# Mutating a minibinder against a Panonychus citri light chain 3A-like protein

The target is microtubule-associated proteins 1A/1B light chain 3A-like, from Panonychus citri.

Target sequence: MDKQNFEFKRNLTFDERQKQSQSMRRLYSDKTPIIIEKYRSEKQLPIIDRNRYLVPQHLPCSKLVEIVRRRLTLHPSYALFLLAGGKSLVSNSKSVGQVAEQFRDPDGFLYIVYASQETFG

Starting binder: SLLKGKISEKEYIEALAKRVEEYLEAVKVKIENEKETKEIAEKLQKLKEVLKTKDIEKIIKAREELIEVLKKQSGNKNAVKDLEELYERYKGN

In silico complex, binder last:
Amino acid sequence: MDKQNFEFKRNLTFDERQKQSQSMRRLYSDKTPIIIEKYRSEKQLPIIDRNRYLVPQHLPCSKLVEIVRRRLTLHPSYALFLLAGGKSLVSNSKSVGQVAEQFRDPDGFLYIVYASQETFG
Amino acid sequence: SLLKGKISEKEYIEALAKRVEEYLEAVKVKIENEKETKEIAEKLQKLKEVLKTKDIEKIIKAREELIEVLKKQSGNKNAVKDLEELYERYKGN
Repeated sequence: MDKQNFEFKRNLTFDERQKQSQSMRRLYSDKTPIIIEKYRSEKQLPIIDRNRYLVPQHLPCSKLVEIVRRRLTLHPSYALFLLAGGKSLVSNSKSVGQVAEQFRDPDGFLYIVYASQETFG
Repeated sequence: SLLKGKISEKEYIEALAKRVEEYLEAVKVKIENEKETKEIAEKLQKLKEVLKTKDIEKIIKAREELIEVLKKQSGNKNAVKDLEELYERYKGN
């Protein structure tokens, strides 16, 4: 995942991204700023309607996967995986806040990619 | 935190307007719709409009209404603290 070129990072400087995450966490101290973007080589899944989200820190990762599936309007036959720090969130028992403690970027956002395959080379 | 410097009424209005824009952006990106979010968005939007009038008494009243809504959940305590500290820099003159 460290080779993913997030659109959010291309379009904003580190200071701009950090300012955004700080203001979000100031307003909602119990929520986690996240960036969700399509994996760079993913060809089967649609582009999500927006990439910046603020989610409850106690939200289970399984619920986040369900929410993203719904926002993509995926037919049930399509596989969907979310990854943070190169690790799948599909069977992760942690909350989004716990994942962010481990994998939050220095700019304050937790970066997540989505894909139709769990492992990418 | 100490002296961040006392600020004038004009400086207060400008700083508060910047905060309101930042908070409106944060509200837009919440993943779940909640009744509290709608109330906060409404009070932020009202304060944004009142700020255009530059009428400090109306601005303070709209600010108080926003703080009342923010206090409904402990997850907003940092925002309440931020808004109160900004006001103290103006009113503490």

All structures and binding outcomes here are predictions from computed models of the complex, not measurements.

## Round 1: Glu25Asp + Thr37Val + Asn78Glu

Would Glu25Asp + Thr37Val + Asn78Glu leave the binder holding the target any differently from the starting design?

Prediction: Yes, more weakly. In the starting binder, Glu25 forms a salt bridge with target Arg52, Thr37 grazes target Tyr28, and Asn78 rests against target Arg26. The shorter aspartate may not reach its partner, but the variant has no reliable modelled pose to confirm this.

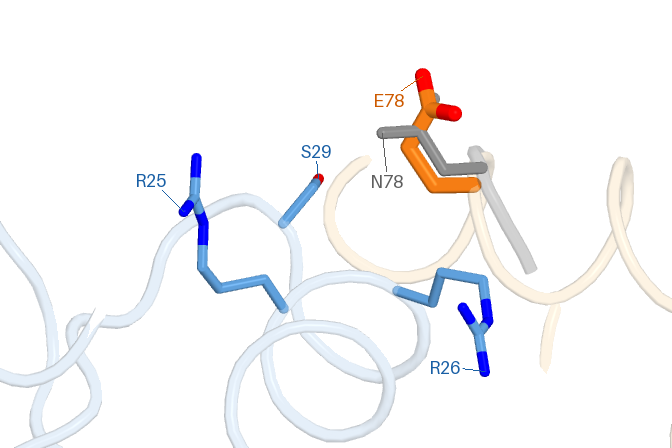
Binder Asn78Glu beside target Arg25, Arg26 and Ser29, with the old side chain gray, the new one orange and target residues blue. The close-ups each come from a single predicted structure, whose polar contacts are dashed; the description keeps to bonds found in a majority of the models.

## Round 2: Tyr23Phe + Ile31Glu

Is it true that Tyr23Phe + Ile31Glu would leave binding unaffected?

Prediction: No, binding would drop. The model cannot place this variant with confidence. Phenylalanine lacks the hydroxyl available to binder Tyr23 for its hydrogen bond with target Arg26. Binder Ile31 nestles against target Tyr53, Val55 and Ile67, a hydrophobic patch that probably disfavors charged glutamate.

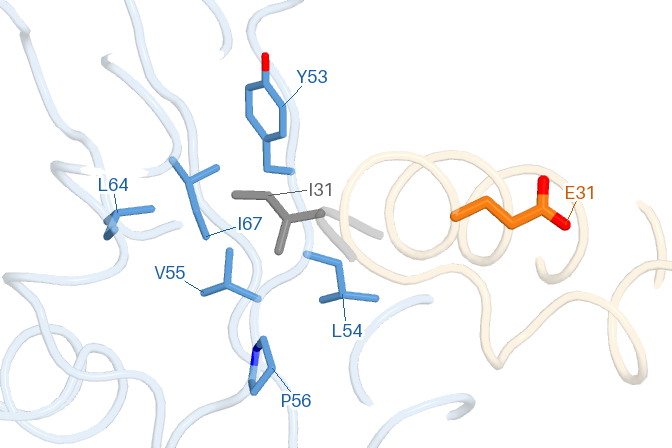
Ile31Glu, overlaid on the earlier pose, near target Tyr53, Val55 and Ile67.

## Round 3: Tyr23Glu + Ala26Ser + Glu34Ile

Does Tyr23Glu + Ala26Ser + Glu34Ile improve, impair or maintain binding?

Prediction: Likely impairs it greatly. No dependable pose emerges. The binder gives up a ring lying against target Arg26 and Leu27, puts polar serine beside target Met24, and loses the charge that pairs with target Lys31. Any of these could contribute.

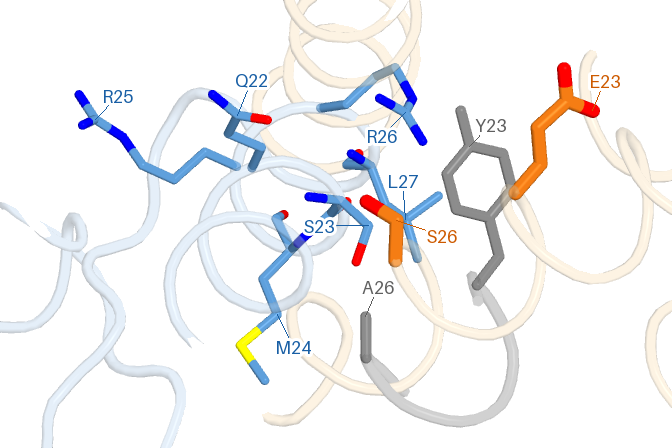
Tyr23Glu + Ala26Ser, overlaid on the earlier pose, near target Met24, Arg26 and Leu27.

## Round 4: Asn76Leu + Ala79Gly

Would Asn76Leu + Ala79Gly change how the binder holds the target?

Prediction: Yes, it would bind far more strongly. Binder loop residue Asn76 only brushes target Leu27 and Tyr28, whereas leucine settles against both. Gly79 keeps the backbone hydrogen bond to target Arg26 but gives up alanine's contact with Leu27, which binder Leu70 now meets. Better hydrophobic burial plausibly explains the gain, though neither mutation is tested alone. This becomes the running best.

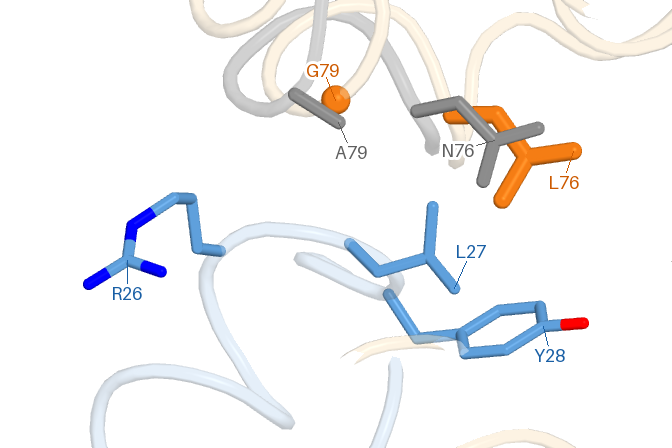
Asn76Leu + Ala79Gly beside target Arg26, Leu27 and Tyr28.

## Round 5: Val29Ile + Lys30Ala

Is it true that Val29Ile + Lys30Ala would leave binding unaffected?

Prediction: Yes, essentially unaffected. Binder Ile29 keeps valine's contacts with target Met24, Arg52 and Tyr53 and adds packing against Leu54. Binder Ala30 removes a positive charge near target Lys31 but no longer reaches Leu54. Gains and losses may cancel, and the running best stands.

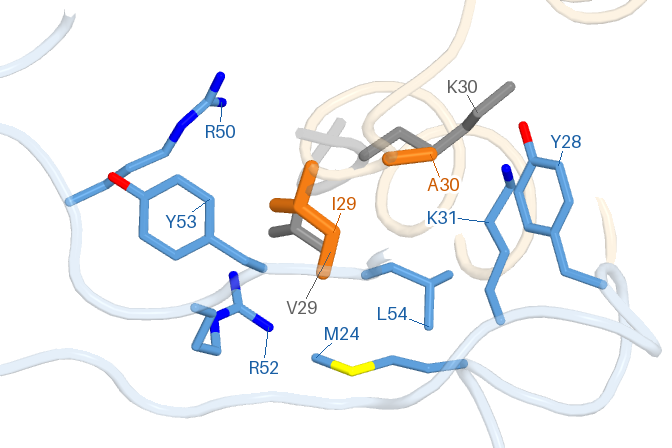
Val29Ile + Lys30Ala among target Met24, Tyr28, Lys31 and Leu54.

## Round 6: Lys30Phe + Glu32Met + Gly75Tyr

Does Lys30Phe + Glu32Met + Gly75Tyr improve, impair or maintain binding?

Prediction: Likely impairs it greatly. Binder residue 30 moves from target Tyr28 and Lys31 to Tyr53 and Arg71. Binder residues 29 and 31 lose their backbone hydrogen bonds to target Leu54, and Phe30 bonds there instead, suggesting that the segment slips out of register. Binder Met32 loosens its contact with target Ile67, while Tyr75 adds packing on target Tyr28 and Lys31.

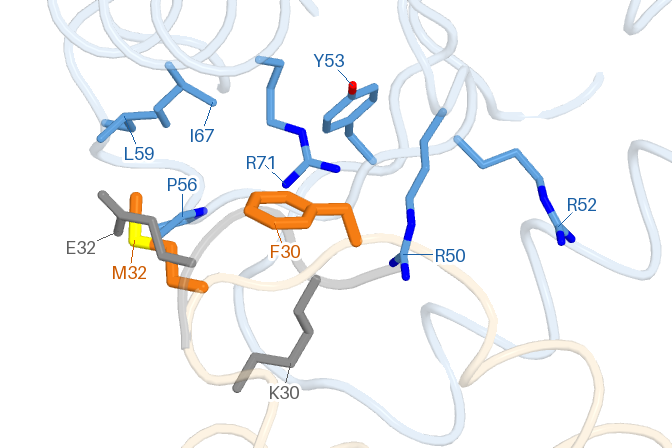
Lys30Phe + Glu32Met near target Arg52, Tyr53, Ile67 and Arg71.

## Round 7: Val29Ile + Val50Ala

Would Val29Ile + Val50Ala bind any differently from the running best?

Prediction: Yes, more weakly. Binder Ile29 again adds packing against target Leu54, while binder Lys30 loses it. Position 50, in the binder's second helix, makes no lasting target contact with either side chain. Alanine might loosen the binder's own fold, but the contacts do not explain the drop.

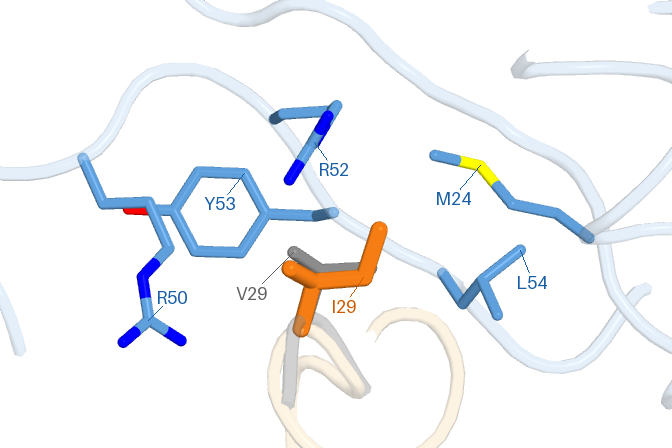
Val29Ile against target Met24, Arg52, Tyr53 and Leu54.

## Round 8: Tyr23Trp + Val29Glu + Leu76Phe

Is it true that Tyr23Trp + Val29Glu + Leu76Phe would leave binding unaffected?

Prediction: No, binding would drop sharply. Binder Trp23 and Phe76 keep their predecessors' partners. Binder Glu29 gains a salt bridge to target Arg52, but binder Glu25 loses its own, and position 29 stops packing on target Tyr53. Trading hydrophobic contact for a relocated salt bridge seems a poor exchange, though the larger rings may also contribute.

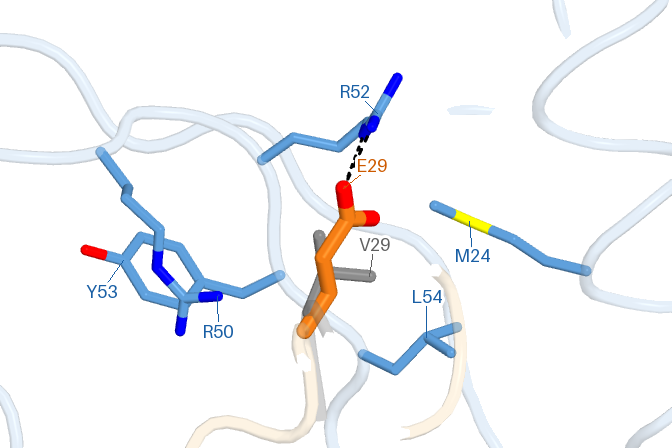
Val29Glu near target Met24, Arg52 and Tyr53.

## Round 9: Tyr23Trp + Val27Met + Ile31Val + Gly75Asn

Does Tyr23Trp + Val27Met + Ile31Val + Gly75Asn improve, impair or maintain binding?

Prediction: Likely impairs it greatly. Binder Trp23 and Asn75 add hydrogen bonds to target Ser23 and Asp30, respectively. However, binder Met27 only skims target Tyr28, and Val31 meets the same hydrophobic patch with a smaller side chain. Binder Leu70 also leaves target Leu27, so looser packing may outweigh the new bonds.

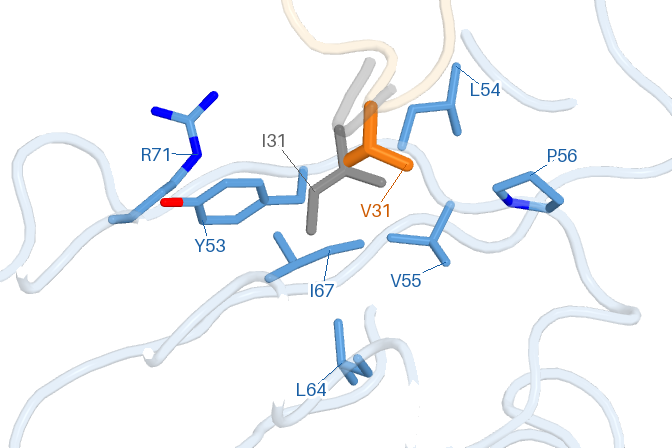
Ile31Val beside target Tyr53, Val55 and Ile67.

## Round 10: Thr37Lys + Lys77Glu

Would Thr37Lys + Lys77Glu bind any differently from the running best?

Prediction: Yes, more weakly. Neither original binder residue has a stable target contact. Lys37 brings a positive charge near target Arg50, and Glu77 only grazes target Ser29. Packing on target Tyr28, Leu54 and Leu27 thins elsewhere. Repulsion may contribute in this pose, without being inherent to either mutation.

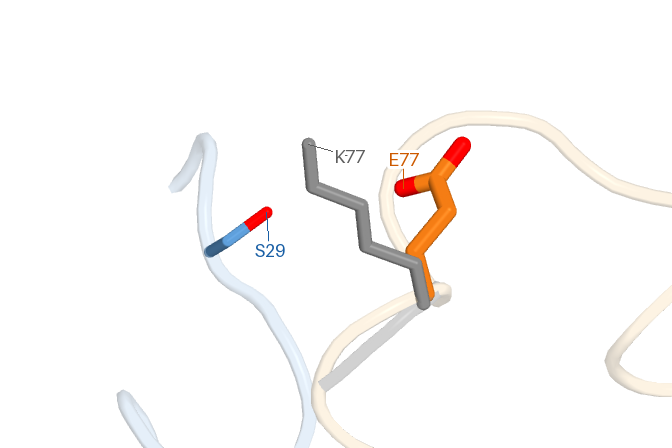
Lys77Glu beside target Ser29.

## Round 11: Tyr12Phe + Lys30Ala + Lys77Glu

Is it true that Tyr12Phe + Lys30Ala + Lys77Glu would leave binding unaffected?

Prediction: No, binding would rise. Binder Glu77 now hydrogen-bonds to target Ser29. Binder Ala30 packs on target Tyr28 and Lys31 without lysine's repelling charge, and position 12 stays off the interface. Ala30 and Glu77 have each appeared without a gain, so the benefit may depend on the combination. All three mutations enter the running best.

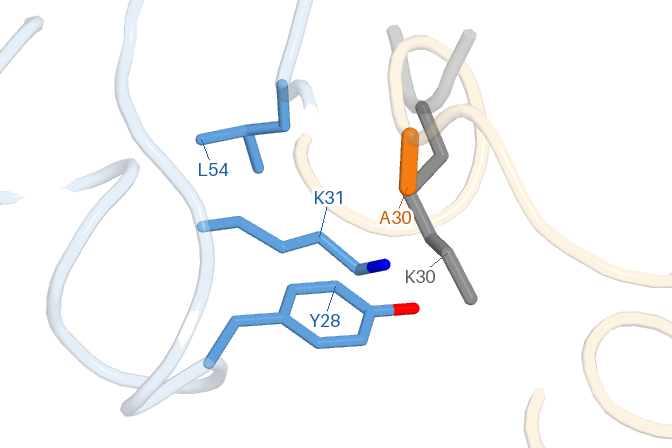
Lys30Ala near target Tyr28, Lys31 and Leu54.

## Round 12: Glu25Arg + Ile31Leu

Does Glu25Arg + Ile31Leu improve, impair or maintain binding?

Prediction: Likely impairs it. Reversing the charge at binder position 25, in the first helix, removes both the salt bridge and the packing with target Arg52. Binder Leu31 keeps isoleucine's contacts and adds target Val55, making the lost charge pair the likelier cause.

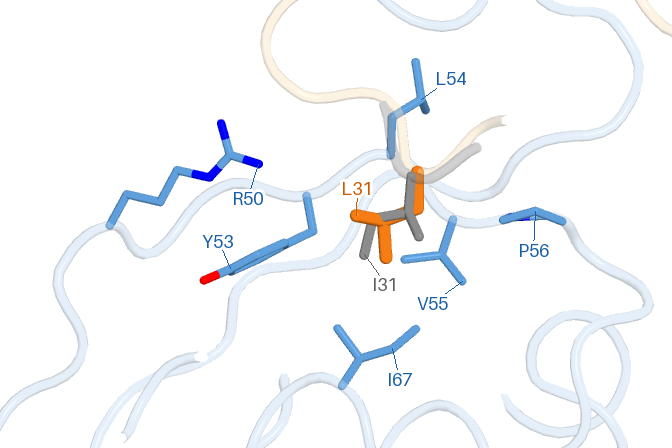
Ile31Leu against target Tyr53, Val55 and Ile67.

## Round 13: Glu32Met + Glu77Asn

Would Glu32Met + Glu77Asn bind any differently from the running best?

Prediction: Yes, far more weakly. Binder Met32 still touches target Tyr28 but loses glutamate's hydrogen bond to it and the salt bridge to target Lys31. Binder Asn77 lets go of target Ser29, and neighboring Asn78 loses its bond to the backbone of target Arg25. Disruption at the start of the binder's fourth helix may account for much of the drop.

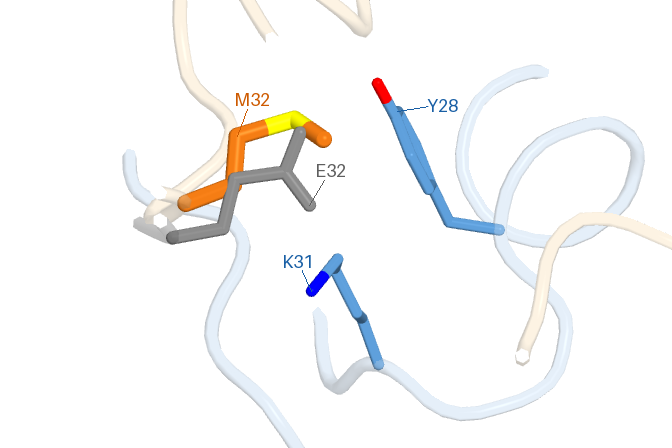
Glu32Met beside target Tyr28 and Lys31.

## Round 14: Arg19Glu + Asn78Gln + Asp82Trp

Is it true that Arg19Glu + Asn78Gln + Asp82Trp would leave binding unaffected?

Prediction: No, binding would fall steeply. Binder Glu19 turns repulsion from target Arg26 into a salt bridge, and Trp82 packs on that arginine as aspartate does. But binder Gln78 loses asparagine's hydrogen bonds to target Arg25 and Ser29, and those from binder Glu77 vanish too. The longer amide probably fits this network poorly.

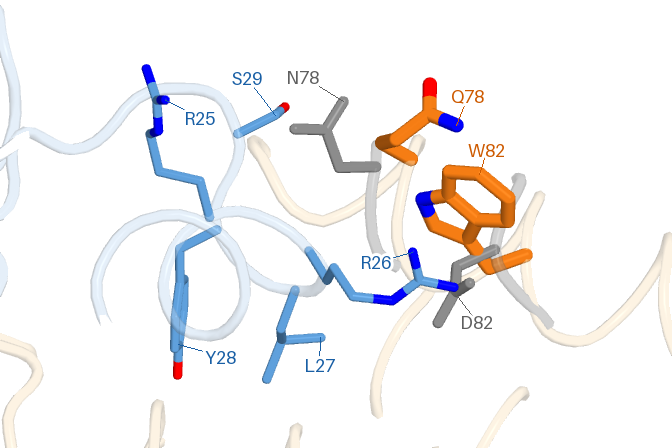
Asn78Gln + Asp82Trp near target Arg25, Arg26 and Ser29.

## Round 15: Ile31Leu + Glu32Ile + Gly79Ala

Does Ile31Leu + Glu32Ile + Gly79Ala improve, impair or maintain binding?

Prediction: Likely impairs it greatly. The variant's placement is uncertain. Binder Leu31 has fitted its patch before, while Ile32 cannot pair with target Lys31. Binder Gly79 bonds through its backbone to target Arg26 and Leu27, so restoring a methyl group may now crowd that approach, although the starting design accommodates one.

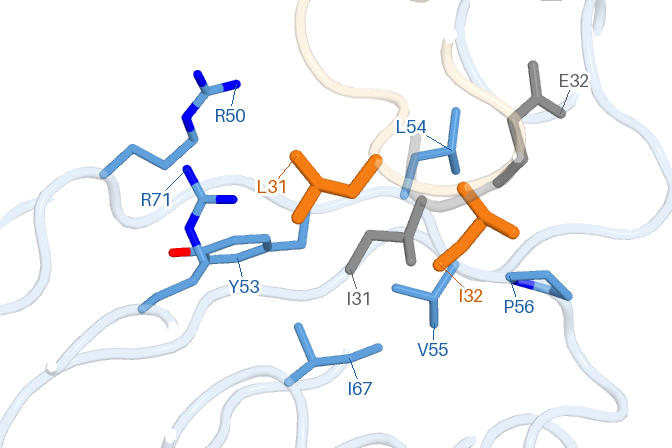
Ile31Leu + Glu32Ile near target Tyr53, Val55 and Ile67.

## Round 16: Val29Ile + Glu32Gly + Thr37Lys + Ile56Val

Would Val29Ile + Glu32Gly + Thr37Lys + Ile56Val bind any differently from the running best?

Prediction: Yes, more strongly. Binder Ile29 reaches target Met24 while keeping Arg52, Tyr53 and Leu54. Binder Gly32 gives up the bonds to target Tyr28 and Lys31, so these appear dispensable. Binder Lys37 just brushes Tyr28, and position 56 stays off the interface. Fuller packing and a more flexible loop may cooperate, since Ile29 brings no gain in earlier combinations. All four mutations join the running best.

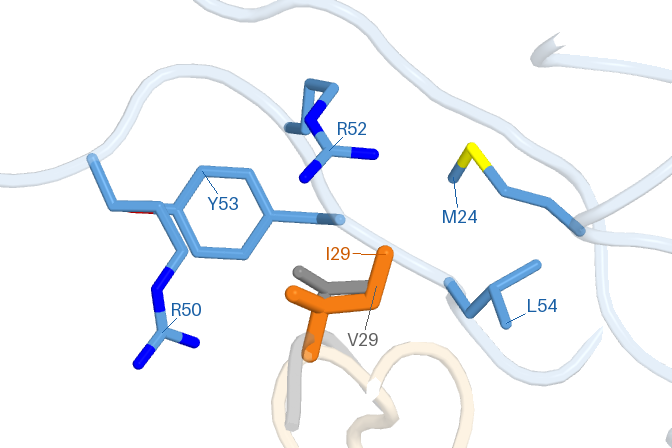
Val29Ile among target Met24, Arg52, Tyr53 and Leu54.

## Round 17: Lys28Trp + Asn78Leu + Gly79Glu + Asp82Trp

Is it true that Lys28Trp + Asn78Leu + Gly79Glu + Asp82Trp would leave binding unaffected?

Prediction: No, binding would drop sharply. No trustworthy pose results. Binder Leu78 cannot make asparagine's side-chain hydrogen bonds, and Glu79 adds bulk where the backbones meet. The tryptophans replace binder residues that graze target Arg50 and rest on target Arg26, and their share of the loss is unknown.

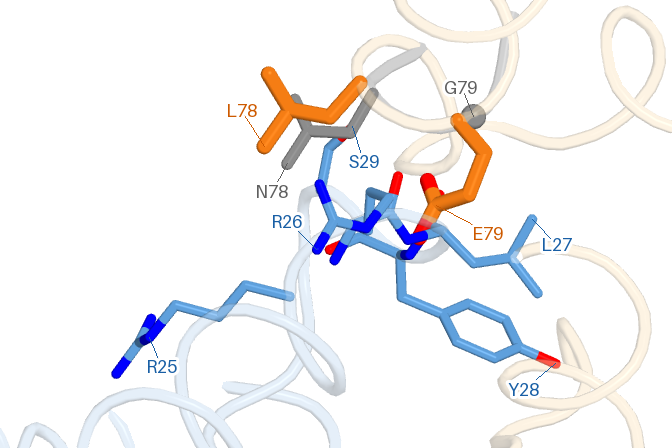
Asn78Leu + Gly79Glu, overlaid on the earlier pose, near target Arg25, Arg26, Leu27 and Ser29.

## The overall best

The round 16 design, which also carries the mutations from rounds 4 and 11, is predicted to bind far better than the start, with a confidently modelled interface.

Final binder: SLLKGKISEKEFIEALAKRVEEYLEAVKIAIGNEKEKKEIAEKLQKLKEVLKTKDVEKIIKAREELIEVLKKQSGLENGVKDLEELYERYKGN

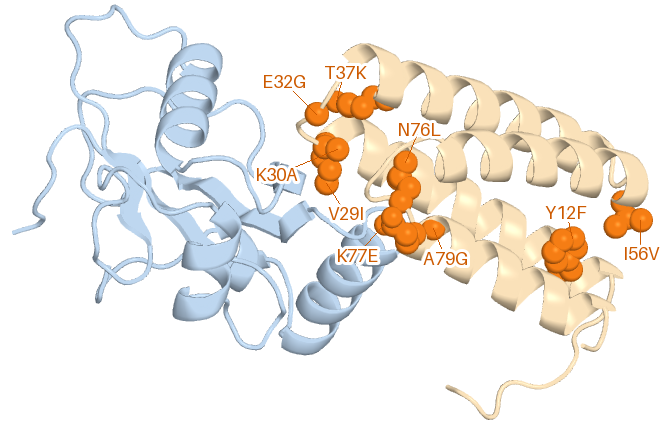
The final complex, with the target pale blue, the binder pale orange and side chains that differ from the start as orange spheres.

## What this target wants

The predictions favor two main anchors, though mutations tested in groups leave individual credit uncertain. At the first, binder residues 29 and 31 form backbone hydrogen bonds with Leu54 on a target strand. Both suit branched hydrophobic side chains, with isoleucine covering target Met24 and Tyr53 from position 29, and Val55, Pro56 and Ile67 from position 31. Nearby, the favored binder has small Ala30 and Gly32, and acidic Glu25 facing target Arg52.

The second anchor spans target Arg25 to Ser29. Binder Tyr23, Ala26, Leu70 and Leu76 enclose target Leu27 and Tyr28, while binder Glu22 pairs with target Arg26. Binder Gly75 and Gly79 supply backbone hydrogen bonds, and Glu77 and Asn78 bond to target Ser29.

The predictions discourage charge at binder positions 29 and 31, bulk at 30, 75 and 79, and replacing Tyr23, Glu25 or Asn78. A new salt bridge or hydrogen bond does not appear to compensate for disturbing either anchor.